An antibody Fv against molybdopterin-guanine dinucleotide biosynthesis protein B

The target was molybdopterin-guanine dinucleotide biosynthesis protein B from Bacillaceae. Its site centred on the C-terminal helix and neighbouring loops. Every structure and binding effect described here was computed, not measured.

Target: MAMGVNPVILQIVGYQNSGKTTLMCQLIEEATRHNLRVGTMKHHGHGGKPDSASLNKDSDKHYAAGAVASAVEGAGVLQLTAQLNQDDPEGLLAVLQAMPLDLILIEGYKHWPYPKVVLLKNQQDEKLLEQVNHTIAVVSLEERPQMTTYPVFLRGDEEQLLLWLVSYIRRQQHA

Starting Fv: VH: EVQLVESGGGLVQPGKSLKLSCEASGFKFDAFDMHWVRQAPGRGLESVAYITNYLGKTKYADAVKGRFTVSRDNAKNLLFLQMNILKSEDTAMYYCAREGMGLDYWGQGTMVTVSS VL: DIQMTQSPSSLPASLGDRVTINCQASQDVRNLLNWYQQKPGKAPKLLIYYAKNLADGVPSRFSGSGSGRDSSFTISSLESEDIGSYYCQQDLYYPFTFGPGTKLEIK

Computed backbone of the complex, before any changes:
């Protein structure tokens, strides 16, 4: 696997209940059908640390004792807990970029600087477009707005959206 | 209204250089990948180059690699094609096109004639 | 490079006819195939994207179908403004290759 190829980075952003996780899963499935190796990252939106499902594993003991990063591997599956600088998007993504990935999909982190698909539930959500940078597409639950400033999809246009996103991703690869 | 306006075409001698420009308006230029497509007189359409919206990554047709350079200025809504070491087979109408779903908007083209 | 072919290269037809143009790719391009119309002296115009989807503002008499290596483009009832050349383009692998074109003429 070539570690020298930088993955395409794409964010999916939107307010609560805008369908981010559904689109994330749909895009992972479509990208995998096109033989893209996908990594993901999600912002834990309620603050604080993500919940741990592991209890008192040796790697959890190492971390509690003061290790800044603790990993466990079994049968080719890695679990990692690490203290990282939450204000450094490139530092956070560098952990994933150690993997031979073609695509990193990020759910949330709306103020991060990467290309974004912006999901809108309704017209009030349109203010999000002014709060983020690098919008490449807008997905609207409601009636399609008459705009040509971005590619616009209705939520029901899933096949067109997914084909467009894969085409976009391929154009960004190895350009 | 989406508009793309090419300029910079003309008559040039083989081996010389020419720089084409495309001015975009009516859309968020930095949200779109941009393309140059050419058409020799009486012939079909041929992809020349594209440049991505985010990192400015570029791709070139084999016939122009090493001779042509595509670039963009997102602050000024400009797309460029620097054409070096021009050959008679580069004679064509050059179109600027936007990548939406397909190449959904095209300029009117600017003609480049390479003749000794 | 993916080679694209079109048939027929020239297509004389009468007003009201159903017209079909075929496009073949040298390898699988899935659904990532577009159709363009070029009227004499004008820039190309996108009609169909991703095999079957009408571009904004394109009349419903235009349609597309197919996938993989084989696609087709149909005008259900030919109108006088439909005169021009028609090009397919695969949109999966760079260079995004166009077919050689089909010249549609009213006889």
């Amino acid at each position: 696997m070539a570690m020298g190829v930088n993955p395409v980075i794409l964010q999916i952003v939107g307010y609560q209940n805008s369908g981010k996780t559904t689109l994330m899963c749909q895009l992972i499935e479509e990208a995998t059908r096109h033989n893209l190796r996908v990594g993901t990252m999600k912002h834990h939106g309620h603050g604080g640390k993500p919940d741990s499902a592991s209890l008192n594993k040796d790697s959890d003991k190492h971390y509690a004792a003061g290790a800044v990063a603790s990993a466990v591997e079994g049968a080719g599956v890695l679990q990692l807990t690490a203290q990282l600088n939450q204000d450094d998007p490139e530092g956070l993504l560098a952990v994933l970029q150690a993997m031979p990935l073609d695509l990193i999909l990020i759910e949330g982190y709306k103020h991060w600087p990467y290309p974004k698909v912006v999901l809108l539930k309704n017209q009030q959500d349109e203010k999000l477009l002014e709060q983020v940078n690098h919008t490449i597409a807008v997905v609207s639950l409601e009636e399609r707005p008459q705009m040509t400033t971005y590619p616009v999809f209705l939520r029901g246009d899933e096949e067109q959206l997914l084909l467009w996103l894969v085409s976009y991703i391929r154009r960004q690869q190895h350009a | 209204e989406v508009q793309l306006v090419e300029s910079g075409g003309g008559l040039v001698q083989p081996g010389k250089s020419l720089k084409l420009s495309c001015e975009a308006s009516g859309f968020k230029f930095d949200a779109f990948d941009m393309h140059w497509v050419r058409q020799a007189p009486g012939r079909g359409l041929e992809s020349v180059a594209y440049i991505t919206n985010y990192l400015g990554k570029t791709k070139y047709a084999d016939a122009v690699k090493g001779r042509f350079t595509v670039s963009r200025d997102n602050a000024k809504n400009l797309l460029f094609l620097q054409m070096n070491i021009l050959k008679s087979e580069d004679t064509a109408m050059y179109y600027c096109a936007r990548e939406g779903m397909g190449l959904d908007y095209w300029g009117q083209g600017t003609m480049v004639t390479v003749s000794s | 490079d993916i080679q694209m072919t079109q048939s027929p290269s020239s297509l004389p037809a009468s007003l009201g006819d159903r017209v079909t143009i075929n496009c073949q790719a040298s390898q699988d391009v899935r659904n990532l195939l577009n159709w363009y119309q070029q009227k004499p002296g004008k820039a190309p115009k996108l009609l169909i994207y991703y095999a079957k989807n009408l571009a904004d503002g394109v009349p419903s008499r235009f349609s597309g179908s197919g996938s993989g290596r084989d696609s087709s483009f149909t005008i259900s009832s030919l109108e006088s403004e439909d005169i021009g050349s028609y090009y397919c383009q695969q949109d999966l692998y760079y260079p995004f290759t166009f077919g050689p074109g089909t010249k549609l003429e009213i006889k």

Numbering runs sequentially along each chain. Residues marked heavy or light, and all replacements, belong to the antibody; other residues belong to the target.

Round 1 combined heavy Y50D with light N53L and D56W. Heavy Tyr50 had lain against Arg171 and hydrogen-bonded to its backbone, light Asn53 had hydrogen-bonded to Gln160, and light Asp56 had no lasting partner. Should all three be made, the prediction ran, recognition would deteriorate greatly. The complex could not be modelled reliably, though lost hydrogen bonds were a plausible cause. The starting design remained the running best.

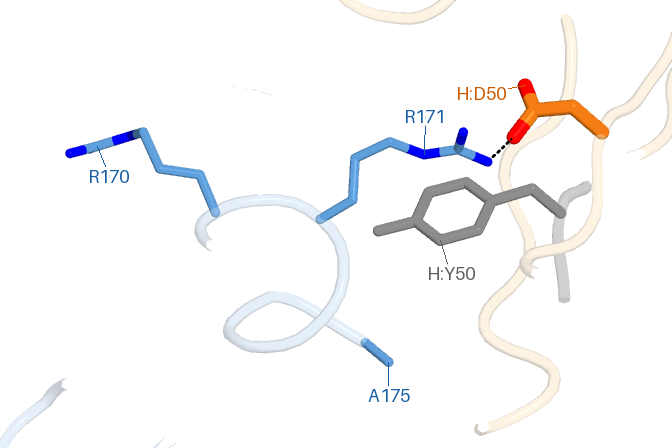
Heavy Y50D near Arg170, Arg171 and Ala175, with the old side chain gray, the new one orange and target residues blue. The close-ups each come from a single predicted structure, whose polar contacts are dashed; the discussion ignores those that don't recur across predictions.

Round 2 tried heavy K57M, where lysine had hydrogen-bonded to the backbone of Gln172. With methionine, the binder was predicted to hold the target less firmly. Its placement was uncertain, but the missing amino group, needed to donate that bond, probably mattered.

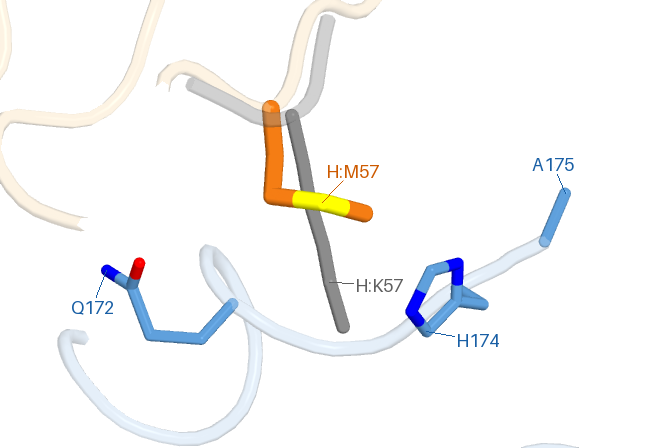
Heavy K57M near Gln172, His174 and Ala175.

In round 3, heavy R98G removed an arginine that had hydrogen-bonded to the backbone of Thr148. Computed binding was much weaker than that of the running best, and no dependable structure emerged. Glycine could not supply that side-chain bond and may also have loosened the base of CDR-H3.

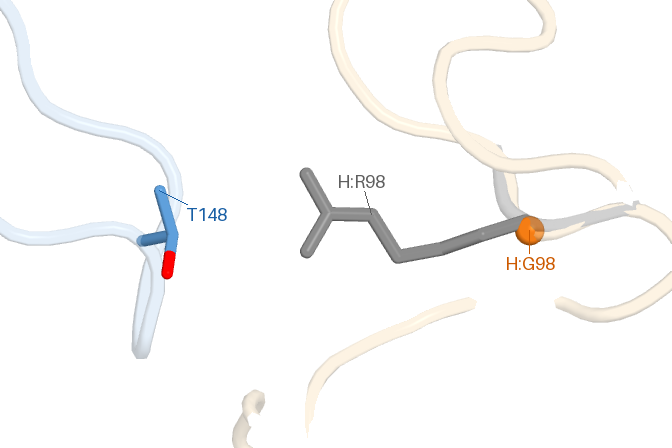
Heavy R98G near Thr148, superimposed on the earlier pose.

Round 4 paired heavy F32L and Y54F. Heavy Phe32 had rested on Thr149, Tyr150 and Pro151, while heavy Tyr54 had touched Pro113, Tyr114, Pro115 and His134 and hydrogen-bonded to the Pro113 backbone. Recognition was expected to deteriorate sharply. With the binding mode unresolved, the loss of either the first ring or the second one's hydroxyl could have been responsible.

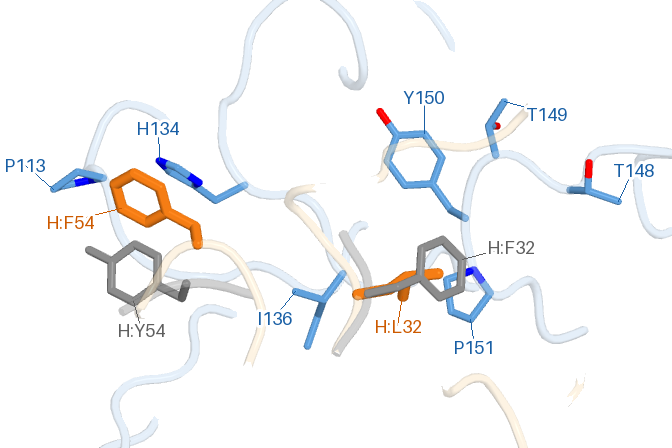
Heavy F32L and Y54F near Pro113, His134, Tyr150 and Pro151, superimposed on the earlier pose.

Round 5 made light N31I and N53Q. Light Asn31 had only grazed Glu159 and Leu163, whereas light Asn53 had bonded to Gln160. The modelled binder held the target far less firmly and found no trustworthy orientation. Glutamine kept the amide but may have placed it too far out, or isoleucine may have suited its acidic neighbour poorly.

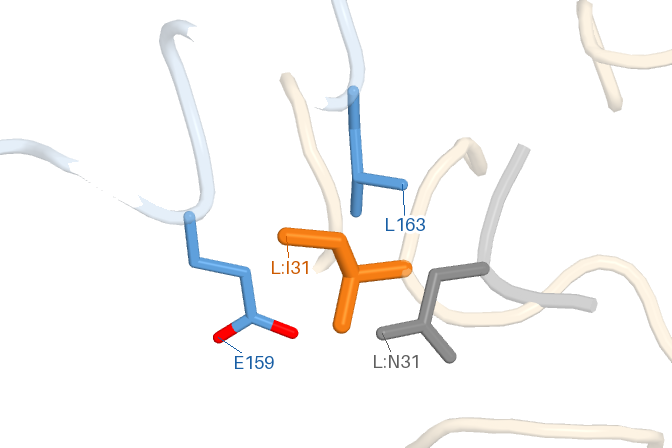
Light N31I near Glu159 and Leu163.

Round 6 brought together heavy T52S, heavy T58I and light N53D. Heavy Thr52 had leaned on Gln172, heavy Thr58 had no regular contact, and light Asn53 had engaged Gln160. Predicted binding fell well below that of the running best, with no credible geometry to explain it. Every variant lacking light Asn53 had fared badly, though each carried other replacements too.

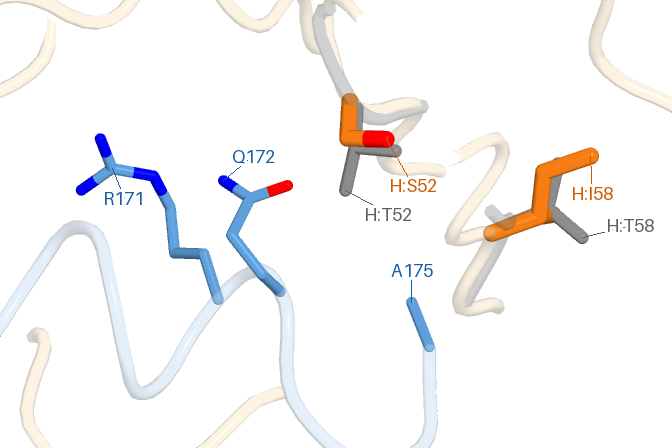
Heavy T52S and T58I near Arg171, Gln172 and Ala175, superimposed on the earlier pose.

Round 7 tested heavy A31I and Y54H. The alanine had touched Tyr150, and the tyrosine had covered the patch around Pro115 and His134. Were both made, recognition was forecast to suffer heavily. No reliable complex was obtained; histidine may have covered the patch less well, but the two effects could not be separated.

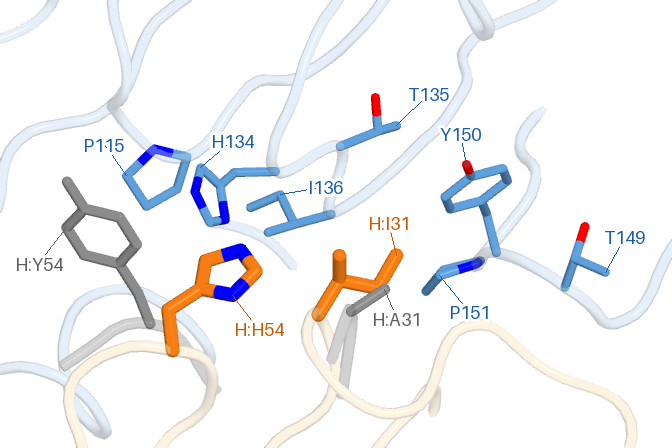
Heavy A31I and Y54H near Pro115, His134 and Tyr150, superimposed on the earlier pose.

Round 8 tried heavy E99Q, where glutamate had lain against Arg171 and formed a salt bridge with it. With glutamine, the binder was predicted to hold the target far more firmly, and this became the running best. Heavy Gln99 kept the packing without the salt bridge. Heavy Lys57 settled against Gln172 and light Asn31 against Leu163, while hydrogen bonds to Thr149, Gln172 and Pro113 were lost. These contacts did not readily explain the gain. Perhaps burying a carboxylate here had cost more than the salt bridge repaid.

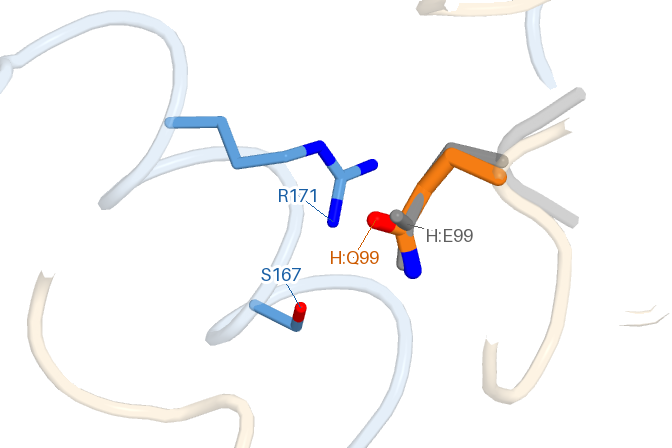
Heavy E99Q near Ser167 and Arg171.

Round 9 combined heavy A31I with light N31K and F96Y. Heavy Ala31 had touched Tyr150, light Asn31 by then had a hydrogen bond to Glu159 and contact with Leu163, and light Phe96 had lain against Arg171. Computed binding was stronger than that of the running best, and all three were carried forward. Heavy Ile31 stayed on Tyr150, light Lys31 formed a salt bridge with Glu159, and light Tyr96 only brushed Arg171, which heavy Thr52 now reached. The charge pair was a plausible contributor, though not isolated. The isoleucine's acceptability here cast suspicion on heavy Y54H in round 7.

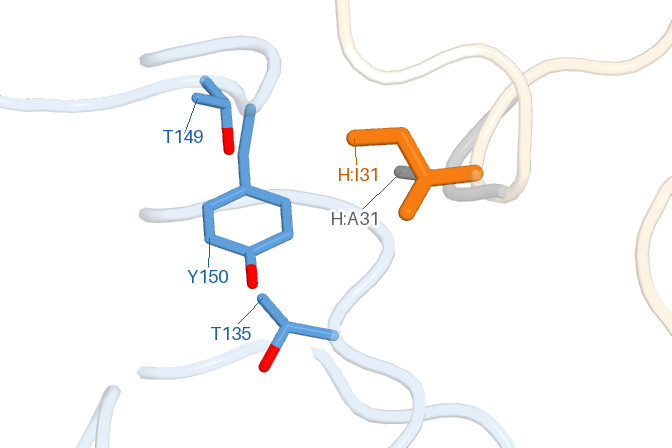
Heavy A31I near Thr135, Thr149 and Tyr150.

Round 10 made heavy F32L, heavy Y54N and light Y50N. The original rings had met, respectively, Pro151, Pro115 with His134, and Leu163 with Trp164. Recognition was predicted to deteriorate greatly. The variant could not be placed with assurance, but smaller side chains probably left these largely nonpolar surfaces poorly covered.

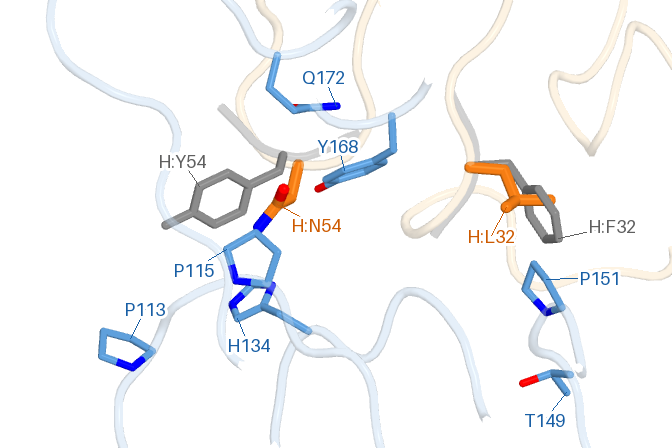
Heavy F32L and Y54N near Pro115, His134 and Pro151, superimposed on the earlier pose.

Round 11 introduced heavy I31L, heavy K59E and light L32R, at positions that had touched Tyr150, Ala175 and Leu163, respectively. With these, the binder was expected to hold the target much less firmly. Its orientation was doubtful. An arginine beside nonpolar Leu163 was one suspect, and the heavy-chain charge reversal another.

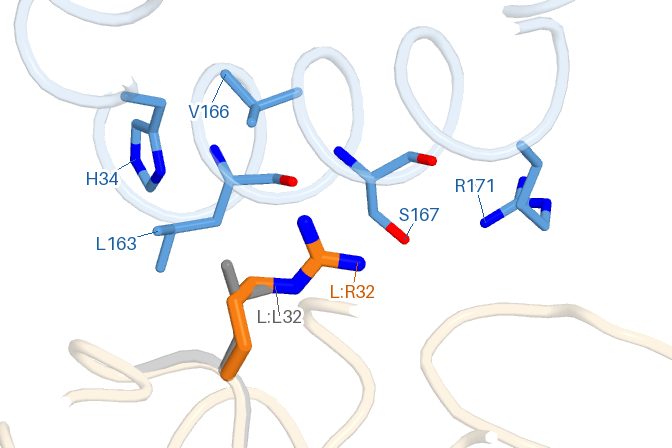
Light L32R near His34, Leu163, Val166, Ser167 and Arg171, superimposed on the earlier pose.

Round 12 tried light L32F alone, where leucine had rested on Leu163. Modelled binding was on par with that of the running best, and the replacement was not kept. The ring reached His34, Val166 and Ser167 as well as Leu163, but light Lys31 lost its packing against Glu159. There was apparently room for bulk, without reward for it.

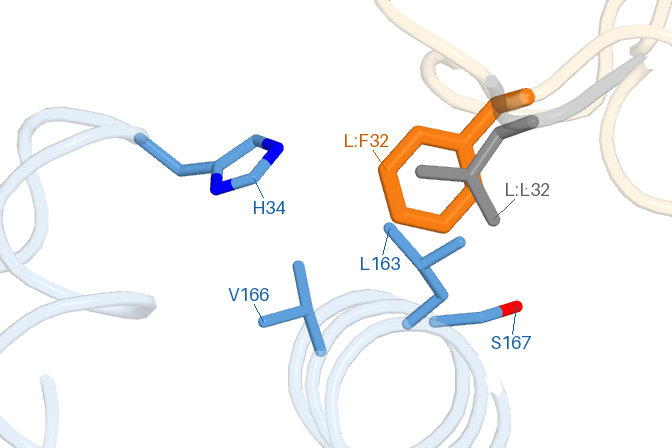
Light L32F near His34, Leu163, Val166 and Ser167.

Round 13 paired heavy G100F with light D91E. The glycine had made only marginal contact with Trp164, as had the aspartate with Ser167. Should both be made, the calculation indicated, recognition would improve, and the pair entered the running best. Heavy Phe100 nestled against Pro151, Phe153 and Trp164, while light Glu91 hydrogen-bonded to Ser167 and formed a salt bridge with Arg171. Light Arg30 lost a backbone hydrogen bond to Arg33 and sat near its like charge. Filling a hydrophobic patch and extending the acid's reach may each have outweighed such costs.

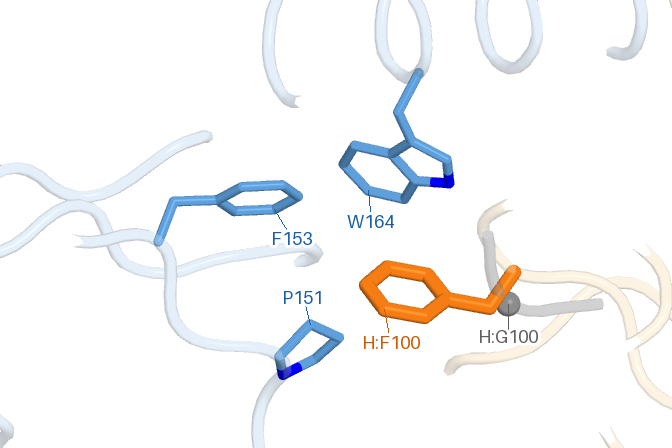
Heavy G100F near Pro151, Phe153 and Trp164.

Round 14 made light R30H and Y50R. Light Arg30 had touched Arg33 and His34, and light Tyr50 had covered Leu163 and Trp164. The binder was predicted to hold the target far less firmly. Light His30 kept only His34, escaping the like charge, and light Arg50 still met Leu163 and Trp164. Heavy Phe100 gained a backbone hydrogen bond to Trp164, but heavy Met101 left Gln160 and light Leu92 left Arg170. A charge on the hydrophobic patch was a likely liability, although neither replacement was tested alone.

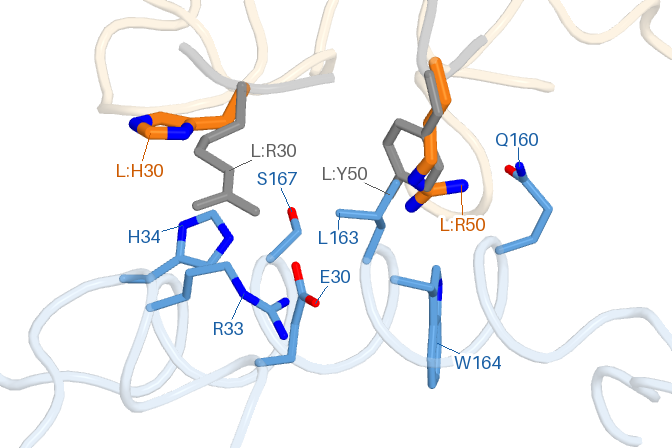
Light R30H and Y50R near Arg33, His34, Leu163 and Trp164.

The best design overall came from round 13 and carried heavy A31I, E99Q and G100F with light N31K, D91E and F96Y. Its predicted binding far surpassed that of the start, and its interface was modelled with confidence.

Final Fv: VH: EVQLVESGGGLVQPGKSLKLSCEASGFKFDIFDMHWVRQAPGRGLESVAYITNYLGKTKYADAVKGRFTVSRDNAKNLLFLQMNILKSEDTAMYYCARQFMGLDYWGQGTMVTVSS VL: DIQMTQSPSSLPASLGDRVTINCQASQDVRKLLNWYQQKPGKAPKLLIYYAKNLADGVPSRFSGSGSGRDSSFTISSLESEDIGSYYCQQELYYPYTFGPGTKLEIK

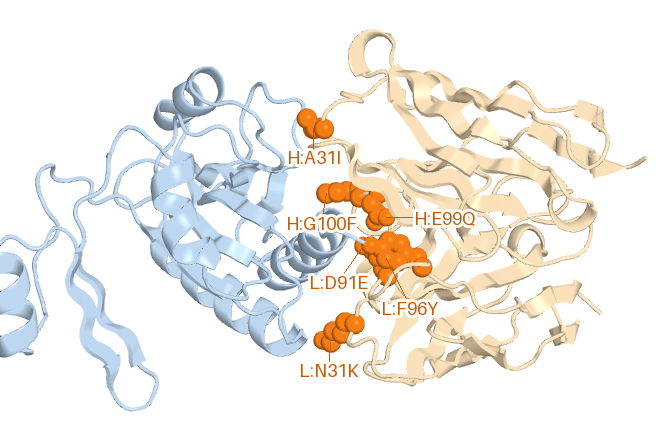
The final complex, with the target pale blue, the binder pale orange and side chains differing from the start as orange spheres.

The predictions favored aromatic or nonpolar side chains over Tyr150, Pro151, Phe153, Leu163 and Trp164, supplied by heavy Ile31, Phe32, Phe100 and Met101 and light Leu32 and Tyr50, with heavy Tyr54 over Pro115 and His134. Around Arg171, they favored acids at heavy 33 and light 91 and tyrosines at heavy 50 and light 96, but neutral glutamine at heavy 99. Light Lys31 and Lys52 complemented Glu159, and light Asn53 partnered Gln160.

The clearest things to avoid were glutamate at heavy 99 and the loss of heavy Lys57 or Arg98. Less certainly, since the evidence came from combined replacements, the predictions disfavored shrinking the interface rings, replacing light Asn53, or putting arginine against Leu163 and Trp164.